The target is large ribosomal subunit protein bL27 from Phytoplasma australiense.

Target sequence: ASKKGAGSTRNGRDSHSKRLGAKLSDGQIAKAGSIIYRQRGTKIYPGFNVGLGGDDTLFAKISGIIKYESKRGNRKKVSVYPQ

Starting antibody Fv, with heavy (HC) and light (LC) chains each numbered sequentially: VH: EVQLVESGGGLVQPGGSLRLSCAASGFTFSKYWMNWVRQAPGKGLEWVGEIQPGKREPTTHYAESVKGRFTISRDDSKNSLYLQMNSLKTEDTAVYYCARLELRLKGDRYHLHGLDPWGQGTTVTVSS VL: DIVMTQTPLSLSVTPGQPASISCKSSQSFLDSDGNINFNWVLQKPGQSPQRLIYEASKRASGVPDRFSGSGSGTDFTLKISRVEAEDVGVYYCMQLSSPYTFGQGTKLEIK

The predicted pose of the binder on its target:
């Protein structure tokens, strides 16, 4: 089971650290440059037409339809395909 | 301050192999996408391929003309980018440039600002 | 692959006169929010290429304001309002939707 970013931090100091995870879902249409998934490390790998930012954030390189896919072993990737 | 320096070019026979290196300095190399671009004598620029950040299996993409023959790799501990060229053809004769992709996050969208900087290039000649 | 077609391929310009270079892509890459993966690159004689314009219309650092880029969809234009001697070189349009592709280049000369 995955855990959402609900933390025990109540004072609001670094709230961005709680917003990891999927920002766009499988089957959604992404616009070029849109953030797909925020992560620390590569839990999900960039597939076709997906880029990895310097902070390991996955983003769409083109506009298109998001597809989360299995990779070898237990790894996952996310791709974007043109409409 | 930001610098890219290619090396490893030379003369090689058709069917041979050659490995190019690109030494980076003045920026956090491990966070950036890197590219190879080549220019045949008297001709225009041709993109060869890209490599994204990543420790174990950084994602790469190649131009169709080199796919299956060329391999891009990186060693982030040495701030170095590599191009392994196998099964070389006379058509691969060119000056080879490494270049950094400038990627900017603006709001919730990433923007590709293009290749900056470029290295000075290293010359590969494939000739019988 | 997206094909980038430049016109003209060669341009000879008297100093002080304007110049215009066109680039047409085989596919559109403008989205509704203006995220445009299109560049102009200049290669001066004997030098490495350098970025000139990014996102179709934005000048790279150090580029004089006599250079301007415009266009969207499939049609893009680079203009130099008053050509100077240091502007000689080959101008390439470039698209950044992998695989990246360049136009054929436009050689600008002073005459």
């Amino acid at each position: 089971a995955s855990k959402k970013g609900a933390g025990s931090t109540r004072n609001g100091r670094d709230s961005h650290s709680k917003r990891l995870g999927a920002k766009l879902s499988d089957g959604q249409i992404a616009k070029a440059g849109s953030i797909i998934y925020r992560q620390r490390g590569t839990k999900i790998y960039p597939g076709f037409n997906v880029g990895l930012g310097g902070d390991d954030t996955l983003f769409a390189k083109i506009s298109g339809i998001i597809k989360y896919e299995s990779k070898r072993g237990n790894r996952k990737k996310v791709s974007v395909y043109p409409q | 301050e930001v610098q890219l320096v290619e090396s490893g070019g030379g003369l090689v026979q058709p069917g041979g192999s050659l490995r190019l290196s690109c030494a980076a300095s003045g920026f956090t190399f491990s966070k950036y996408w890197m590219n190879w671009v080549r220019q045949a004598p008297g001709k225009g620029l041709e993109w060869v391929g890209e490599i994204q950040p990543g420790k174990r299996e950084p994602t790469t993409h190649y131009a169709e003309s080199v796919k299956g023959r060329f391999t891009i790799s990186r060693d982030d501990s040495k701030n170095s980018l590599y191009l392994q060229m196998n099964s070389l053809k006379t058509e691969d004769t060119a000056v080879y440039y490494c270049a950094r992709l400038e990627l900017r996050l603006k709001g919730d969208r990433y923007h590709l600002h293009g290749l900056d900087p470029w290295g000075q290039g290293t010359t590969v000649t494939v000739s019988s | 692959d997206i094909v980038m077609t430049q016109t003209p391929l060669s341009l000879s310009v008297t100093p002080g006169q304007p110049a215009s270079i066109s680039c047409k892509s085989s596919q559109s890459f403008l989205d509704s929010d203006g995220n445009i993966n299109f560049n102009w690159v200049l290669q001066k004689p004997g030098q490495s290429p350098q970025r000139l314009i990014y996102e179709a219309s934005k000048r790279a650092s150090g580029v004089p304001d006599r250079f301007s880029g415009s266009g969207s969809g499939t049609d893009f234009t680079l203009k130099i309002s008053r050509v100077e001697a240091e502007d000689v070189g080959v101008y390439y349009c470039m698209q950044l939707s992998s695989p990246y592709t360049f136009g054929q280049g436009t050689k600008l000369e002073i005459k």

All structures and binding changes here come from a computational model's assessment of each variant's interface, not from measurement.

## Candidate 1

HC E57Y/T59L in CDR-H2 is combined with LC N35I/S98W. Beforehand, HC Glu57 forms salt bridges with target Lys71 and Arg72, HC Thr59 and LC Asn35 hydrogen-bond to the target backbone at Pro46 and Ala32 respectively, and LC Ser98 grazes target Asn49 and Lys61.

Predicted affinity falls, so the starting design remains the parent. HC Leu59 and LC Trp98 find new packing, but HC Tyr57 has no stable partner, and HC Glu50 loses its salt bridge to target Lys61. The added hydrophobic contact probably cannot repay the lost charge pairs.

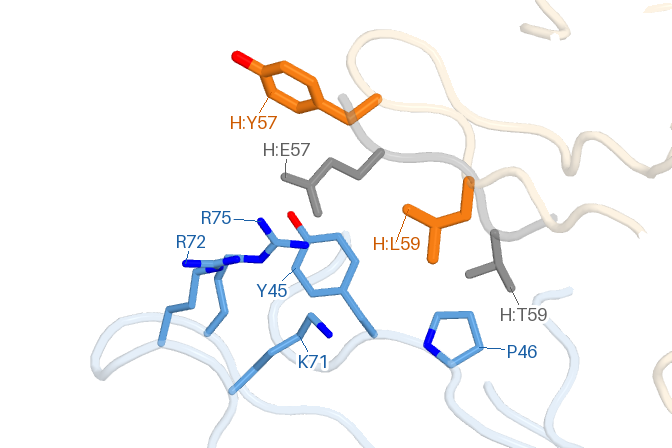
HC T59L/E57Y near target Tyr45, Pro46, Lys71 and Arg72, with old side chains gray, new ones orange and target residues blue. Throughout, dashed lines are the polar contacts of just the one model drawn; the text counts only contacts that most of the models share.

## Candidate 2

LC N35V/S97M replaces the CDR-L1 asparagine bonded to target Ala32 and a CDR-L3 serine that brushes target Ile62.

This is a better predicted binder and becomes the parent. LC Val35 gives up the hydrogen bond but still rests against target Ala32, while LC Met97 packs against target Ile62. Nonpolar side chains plausibly suit these nonpolar partners, though neither mutation is tested alone.

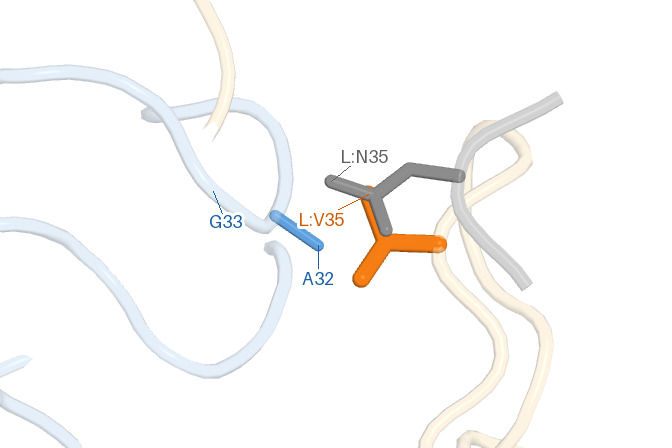
LC N35V beside target Ala32 and Gly33.

## Candidate 3

LC P99L changes a CDR-L3 proline that has no consistent contact with the target.

The mutation is predicted to be advantageous and is carried forward. Leucine has no such contact either, so the contacts do not explain the gain. Removing proline's backbone constraint may let the loop settle differently.

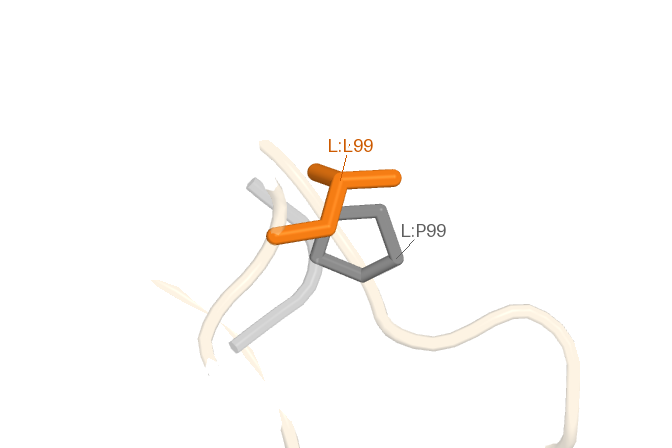
LC P99L, with no target residue near enough to draw.

## Candidate 4

HC P53K/E57D/R104K comes with LC S32D. In the parent, HC Glu57 pairs with target Lys71, Arg72 and Arg75. HC Pro53 skims target Leu52, LC Ser32 skims target Ala32 and Ser63, and HC Arg104 has no regular partner.

Predicted binding is essentially unchanged, and the parent stays. HC Lys53 gains a salt bridge to target Asp56 and LC Asp32 a hydrogen bond to target Ser63, but the shorter HC Asp57 misses target Arg72. Gains and losses may cancel.

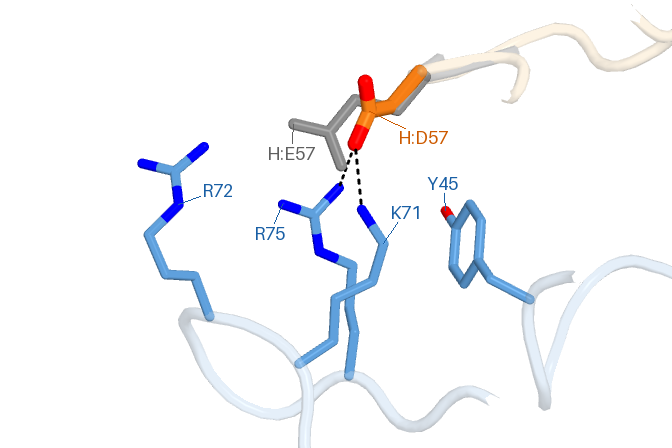
HC E57D with target Lys71, Arg72 and Arg75.

## Candidate 5

HC W33Y is paired with LC M97E. HC Trp33, in CDR-H1, lies against target Gly51, Leu52, Phe59 and Lys61 and hydrogen-bonds to that leucine's backbone. LC Met97 now only brushes target Lys61 and Ile62.

The pair is predicted to be severely damaging and is dropped. HC Tyr33 holds on to target Leu52 alone, and although LC Glu97 meets target Ile62, HC Glu57 loses two salt bridges. Tyrosine probably cannot cover the surface that tryptophan spans, but the new glutamate may share the blame.

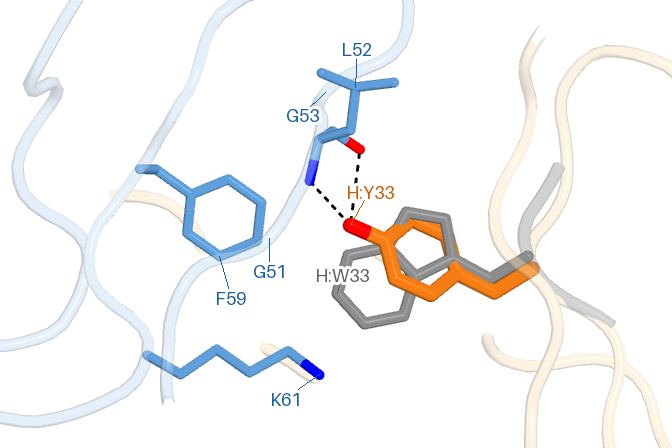
HC W33Y among target Gly51, Leu52, Phe59 and Lys61.

## Candidate 6

HC R56D/G107D introduces two acids. HC Arg56, in CDR-H2, sits at the fringe of target Arg75, while HC Gly107, in CDR-H3, has no lasting target contact.

The mutations are predicted to be harmless but bring no gain, and are not kept. HC Asp56 only grazes target Tyr45 and Arg75, and HC Asp107 finds no partner. Reversing the charge near an arginine looks attractive, but no salt bridge forms here, which may explain the lack of effect.

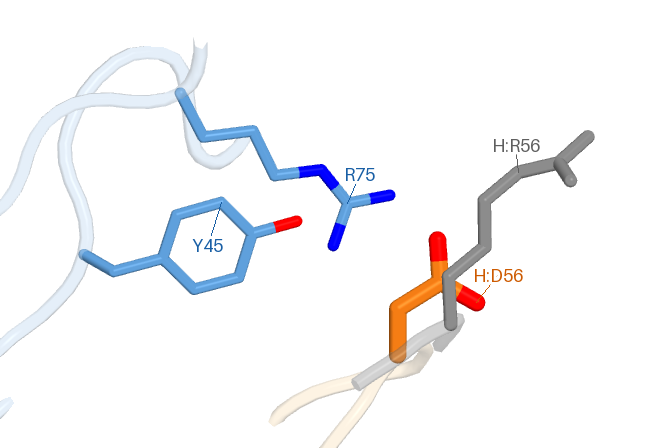
HC R56D near target Tyr45 and Arg75.

## Candidate 7

HC P53K now appears alone, replacing the CDR-H2 proline that lightly touches target Leu52.

Predicted affinity holds level, leaving the parent in place. The lysine hydrogen-bonds to the backbone of target Gly54 and pairs with target Asp56, while some packing elsewhere is lost. A new salt bridge need not pay off, since both charges must shed some water to form it.

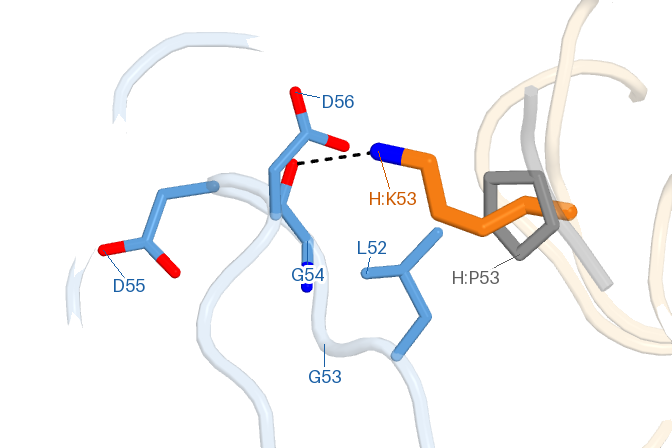
HC P53K with target Leu52, Gly54 and Asp56.

## Candidate 8

HC L103F enlarges a CDR-H3 leucine resting on target Phe59, and LC M97S restores serine where methionine skims target Lys61 and Ile62.

The combination is predicted to be tolerated, without benefit, and is set aside. HC Phe103 contacts target Gly53 instead, and LC Ser97 stays peripheral. Two new LC hydrogen bonds, to target Ser63 and the Lys61 backbone, may offset salt bridges lost by HC Glu50 and Glu57.

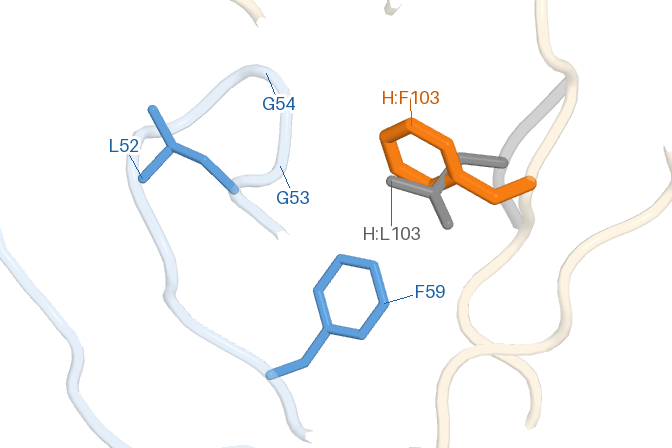
HC L103F near target Gly53 and Phe59.

## Candidate 9

HC P53K/R56D/L103I is joined by LC D31P. HC Pro53 and Arg56 make only glancing contact with target Leu52 and Arg75 respectively, HC Leu103 rests on target Phe59, and the LC Asp31 backbone hydrogen-bonds to target Ser63.

Predicted binding is improved, and all four mutations pass into the new parent. HC Lys53 packs against target Leu52 and Gly54, bonds to the latter's backbone and pairs with target Asp56. HC Asp56 now forms a salt bridge with target Arg75. HC Ile103 and LC Pro31 make less contact than their predecessors.

The two charge pairs are a tempting explanation, yet neither P53K nor R56D helped earlier. They may need each other, or a loop adjustment from the other mutations.

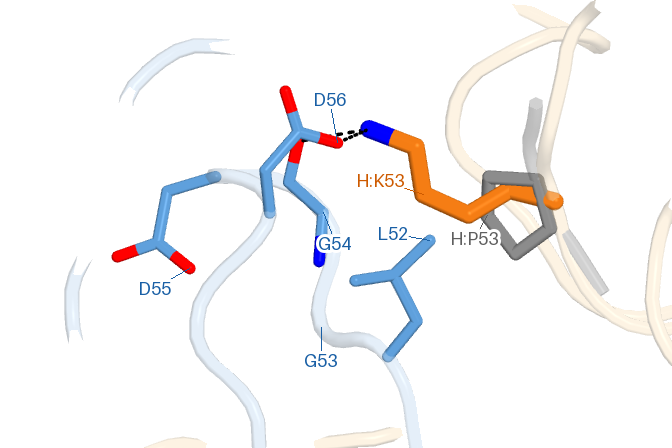
HC P53K beside the target stretch from Leu52 to Asp56.

## Candidate 10

HC W33V/E57D/T59V/Y110L alters all three HC loops. HC Trp33 covers the patch around target Phe59, HC Glu57 pairs with the basic cluster, and HC Thr59 bonds to target Pro46. HC Tyr110 lies against target Ile35, Thr57 and Phe59 and hydrogen-bonds to target Asp55 and Gly33.

Predicted affinity falls sharply, and the candidate is discarded. HC Val33 loses hold of the target, and HC Leu110 keeps only target Phe59 and the backbone bond to Gly33. HC Asp57 misses target Arg75, and HC Val59 lacks threonine's hydrogen bond. Losing both aromatics is the likeliest cause, though the effects cannot be separated.

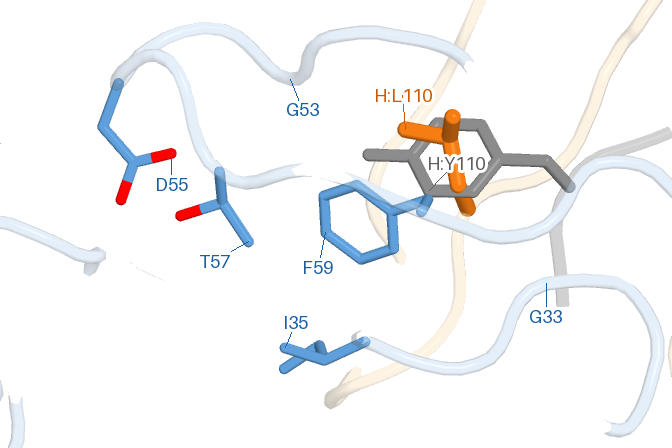
HC Y110L with target Gly33, Ile35, Asp55, Thr57 and Phe59.

## Candidate 11

HC K53W replaces the lysine that contacts target Leu52 and Gly54 and pairs with target Asp56.

The result is a slightly poorer predicted binder, so lysine stays. Tryptophan lies over target Gly53 and Gly54 and makes its own hydrogen bonds to the backbone, which perhaps recovers much of what the salt bridge provided.

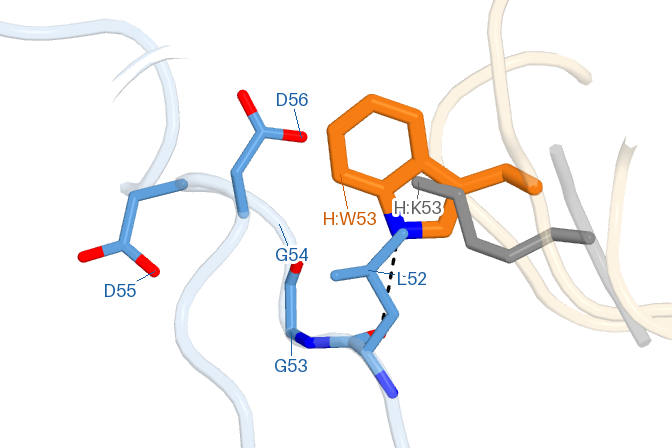
HC K53W near target Leu52, Gly53, Gly54 and Asp56.

## Candidate 12

LC D33Y changes a CDR-L1 aspartate that leans on target Ser63 and shares a backbone-to-backbone hydrogen bond with target Ala32.

The swap is predicted to be neutral and is not adopted. Tyrosine keeps both contacts, probably because a main-chain bond asks little of the side chain.

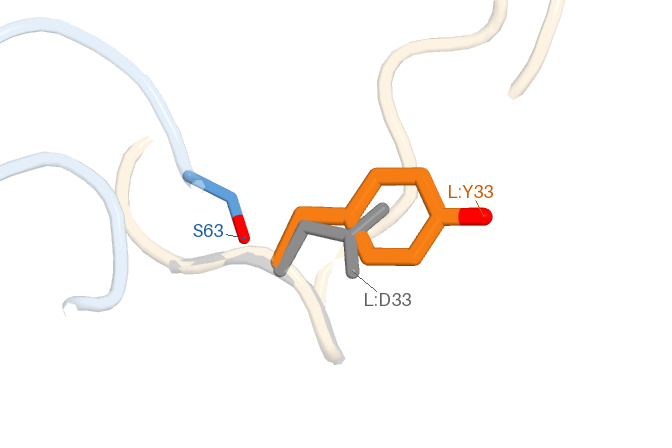
LC D33Y beside target Ser63.

## Candidate 13

LC M97I puts a branched side chain where methionine lightly touches target Ala32, Lys61 and Ile62.

This is predicted to be harmful, and methionine is retained. Local contacts change little, but HC Glu57 loses all three salt bridges. Branching close to the backbone may shift how the antibody sits, with consequences across the interface.

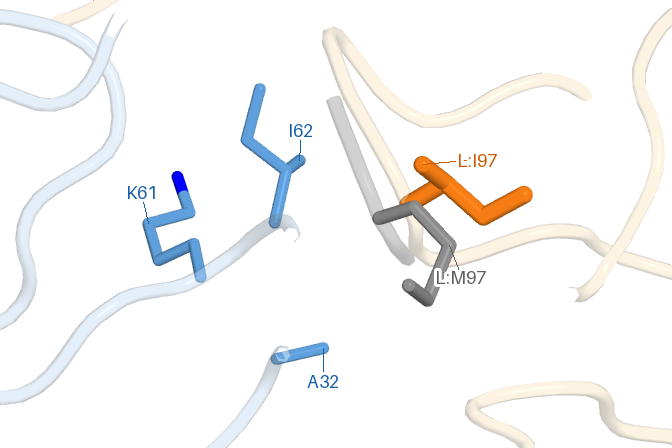
LC M97I with target Ala32, Lys61 and Ile62.

## Candidate 14

HC L112F enlarges a CDR-H3 leucine that sits against target Phe59.

Predicted binding stays about the same, and the parent stands. Phenylalanine also reaches target Lys61, but HC Glu57 loses its bridge to target Arg75, possibly cancelling the benefit.

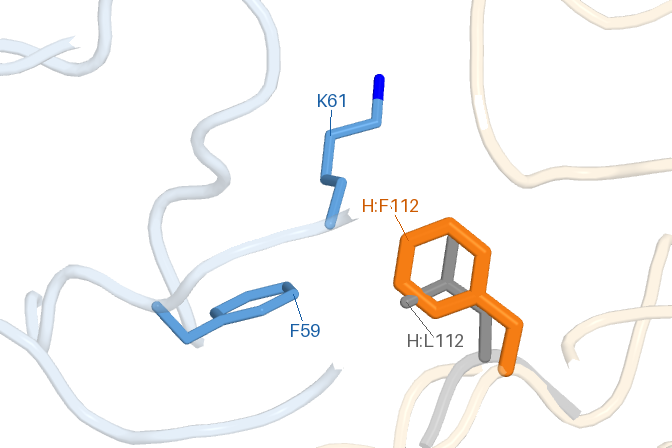
HC L112F near target Phe59 and Lys61.

## Candidate 15

HC K53F/L105F/R109L is combined with LC S98Y. HC Lys53 pairs with target Asp56, HC Leu105 has no stable partner, and HC Arg109 touches target Gly33 and the similarly charged Lys31. LC Ser98 grazes target Asn49 and Ile62.

Predicted binding is slightly reduced, so none is kept. Every new side chain finds packing, and the like-charge contact disappears, but salt bridges to target Asp56, Lys71 and Arg75 are lost. Again, hydrophobic contact seems an incomplete substitute for paired charges.

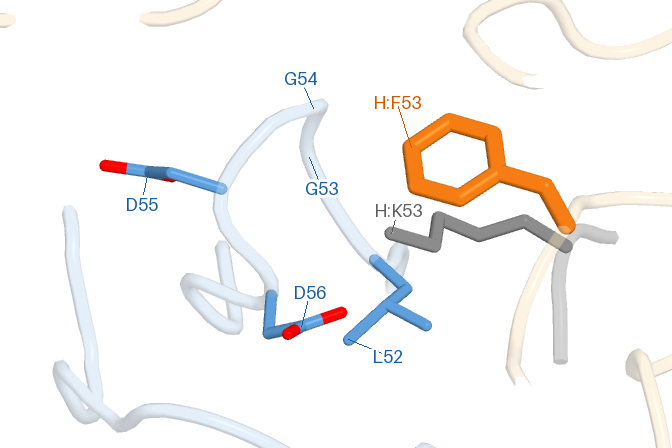
HC K53F with target Leu52, Gly53, Gly54 and Asp56.

## Candidate 16

HC W33Y/D56K/K106S comes with LC M97S. HC Trp33 spans the patch around target Phe59, and HC Asp56 pairs with target Arg75. HC Lys106 has no lasting contact, and LC Met97 has only marginal ones.

This candidate is a poorer predicted binder and is rejected. HC Tyr33 again keeps only target Leu52, and HC Lys56 places a positive charge beside target Arg75, while the serines add little. Reduced packing and repulsion probably both contribute.

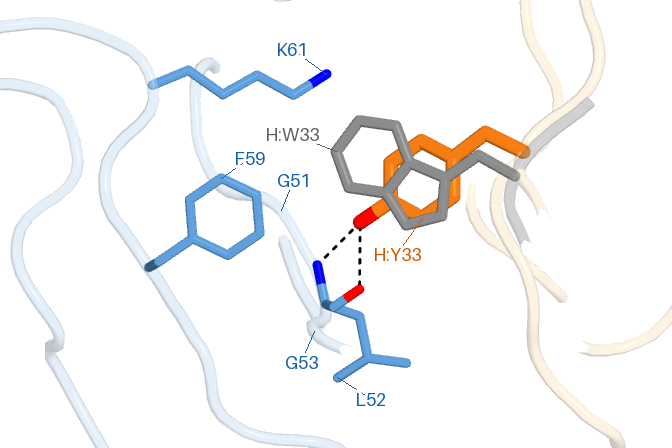
HC W33Y beside target Gly51, Leu52, Phe59 and Lys61.

## The resulting design

The best design is candidate 9, a far better predicted binder than the start, with a confidently modelled interface. It carries HC P53K/R56D/L103I and LC D31P/N35V/S97M/P99L.

Final sequence: VH: EVQLVESGGGLVQPGGSLRLSCAASGFTFSKYWMNWVRQAPGKGLEWVGEIQKGKDEPTTHYAESVKGRFTISRDDSKNSLYLQMNSLKTEDTAVYYCARLEIRLKGDRYHLHGLDPWGQGTTVTVSS VL: DIVMTQTPLSLSVTPGQPASISCKSSQSFLPSDGVINFNWVLQKPGQSPQRLIYEASKRASGVPDRFSGSGSGTDFTLKISRVEAEDVGVYYCMQLMSLYTFGQGTKLEIK

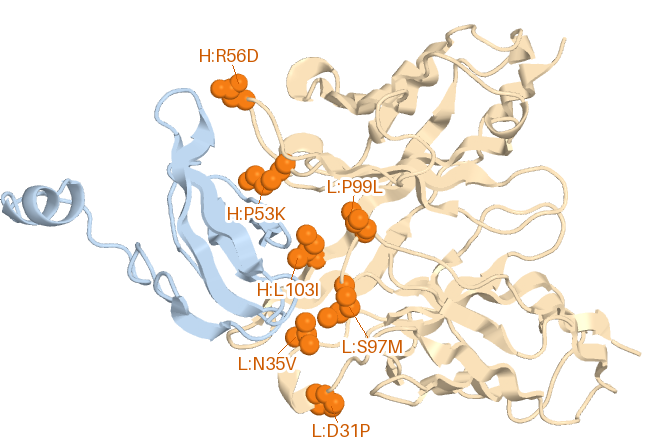
The whole final complex, with the target pale blue, the binder pale orange and side chains that differ from the start as orange spheres.

## What this target wants

The predictions favor large aromatics around target Phe59: tryptophan at HC 33 and tyrosine at HC 110, each combining broad packing with hydrogen bonds. Every candidate that shrinks HC Trp33 fares worse, although neither aromatic is mutated alone.

Around that core, they favor complementary charges: HC Glu50 for target Lys61, HC Asp56 and Glu57 for the target's Lys71, Arg72 and Arg75 cluster, and, more mildly, HC Lys53 for target Asp56. Polar HC Gln52 and Thr59 bond to exposed target backbone.

On the LC, the favored set is a small nonpolar valine at 35 against target Ala32, flexible methionine rather than isoleucine at 97, and leucine at 99, whose benefit appears indirect.

The predictions argue against shrinking the central aromatics, trading salt bridges for hydrophobic bulk, or placing a positive charge beside target Arg75. An added contact alone often leaves predicted binding unchanged, so each mutation is best judged by its effect on the whole interface.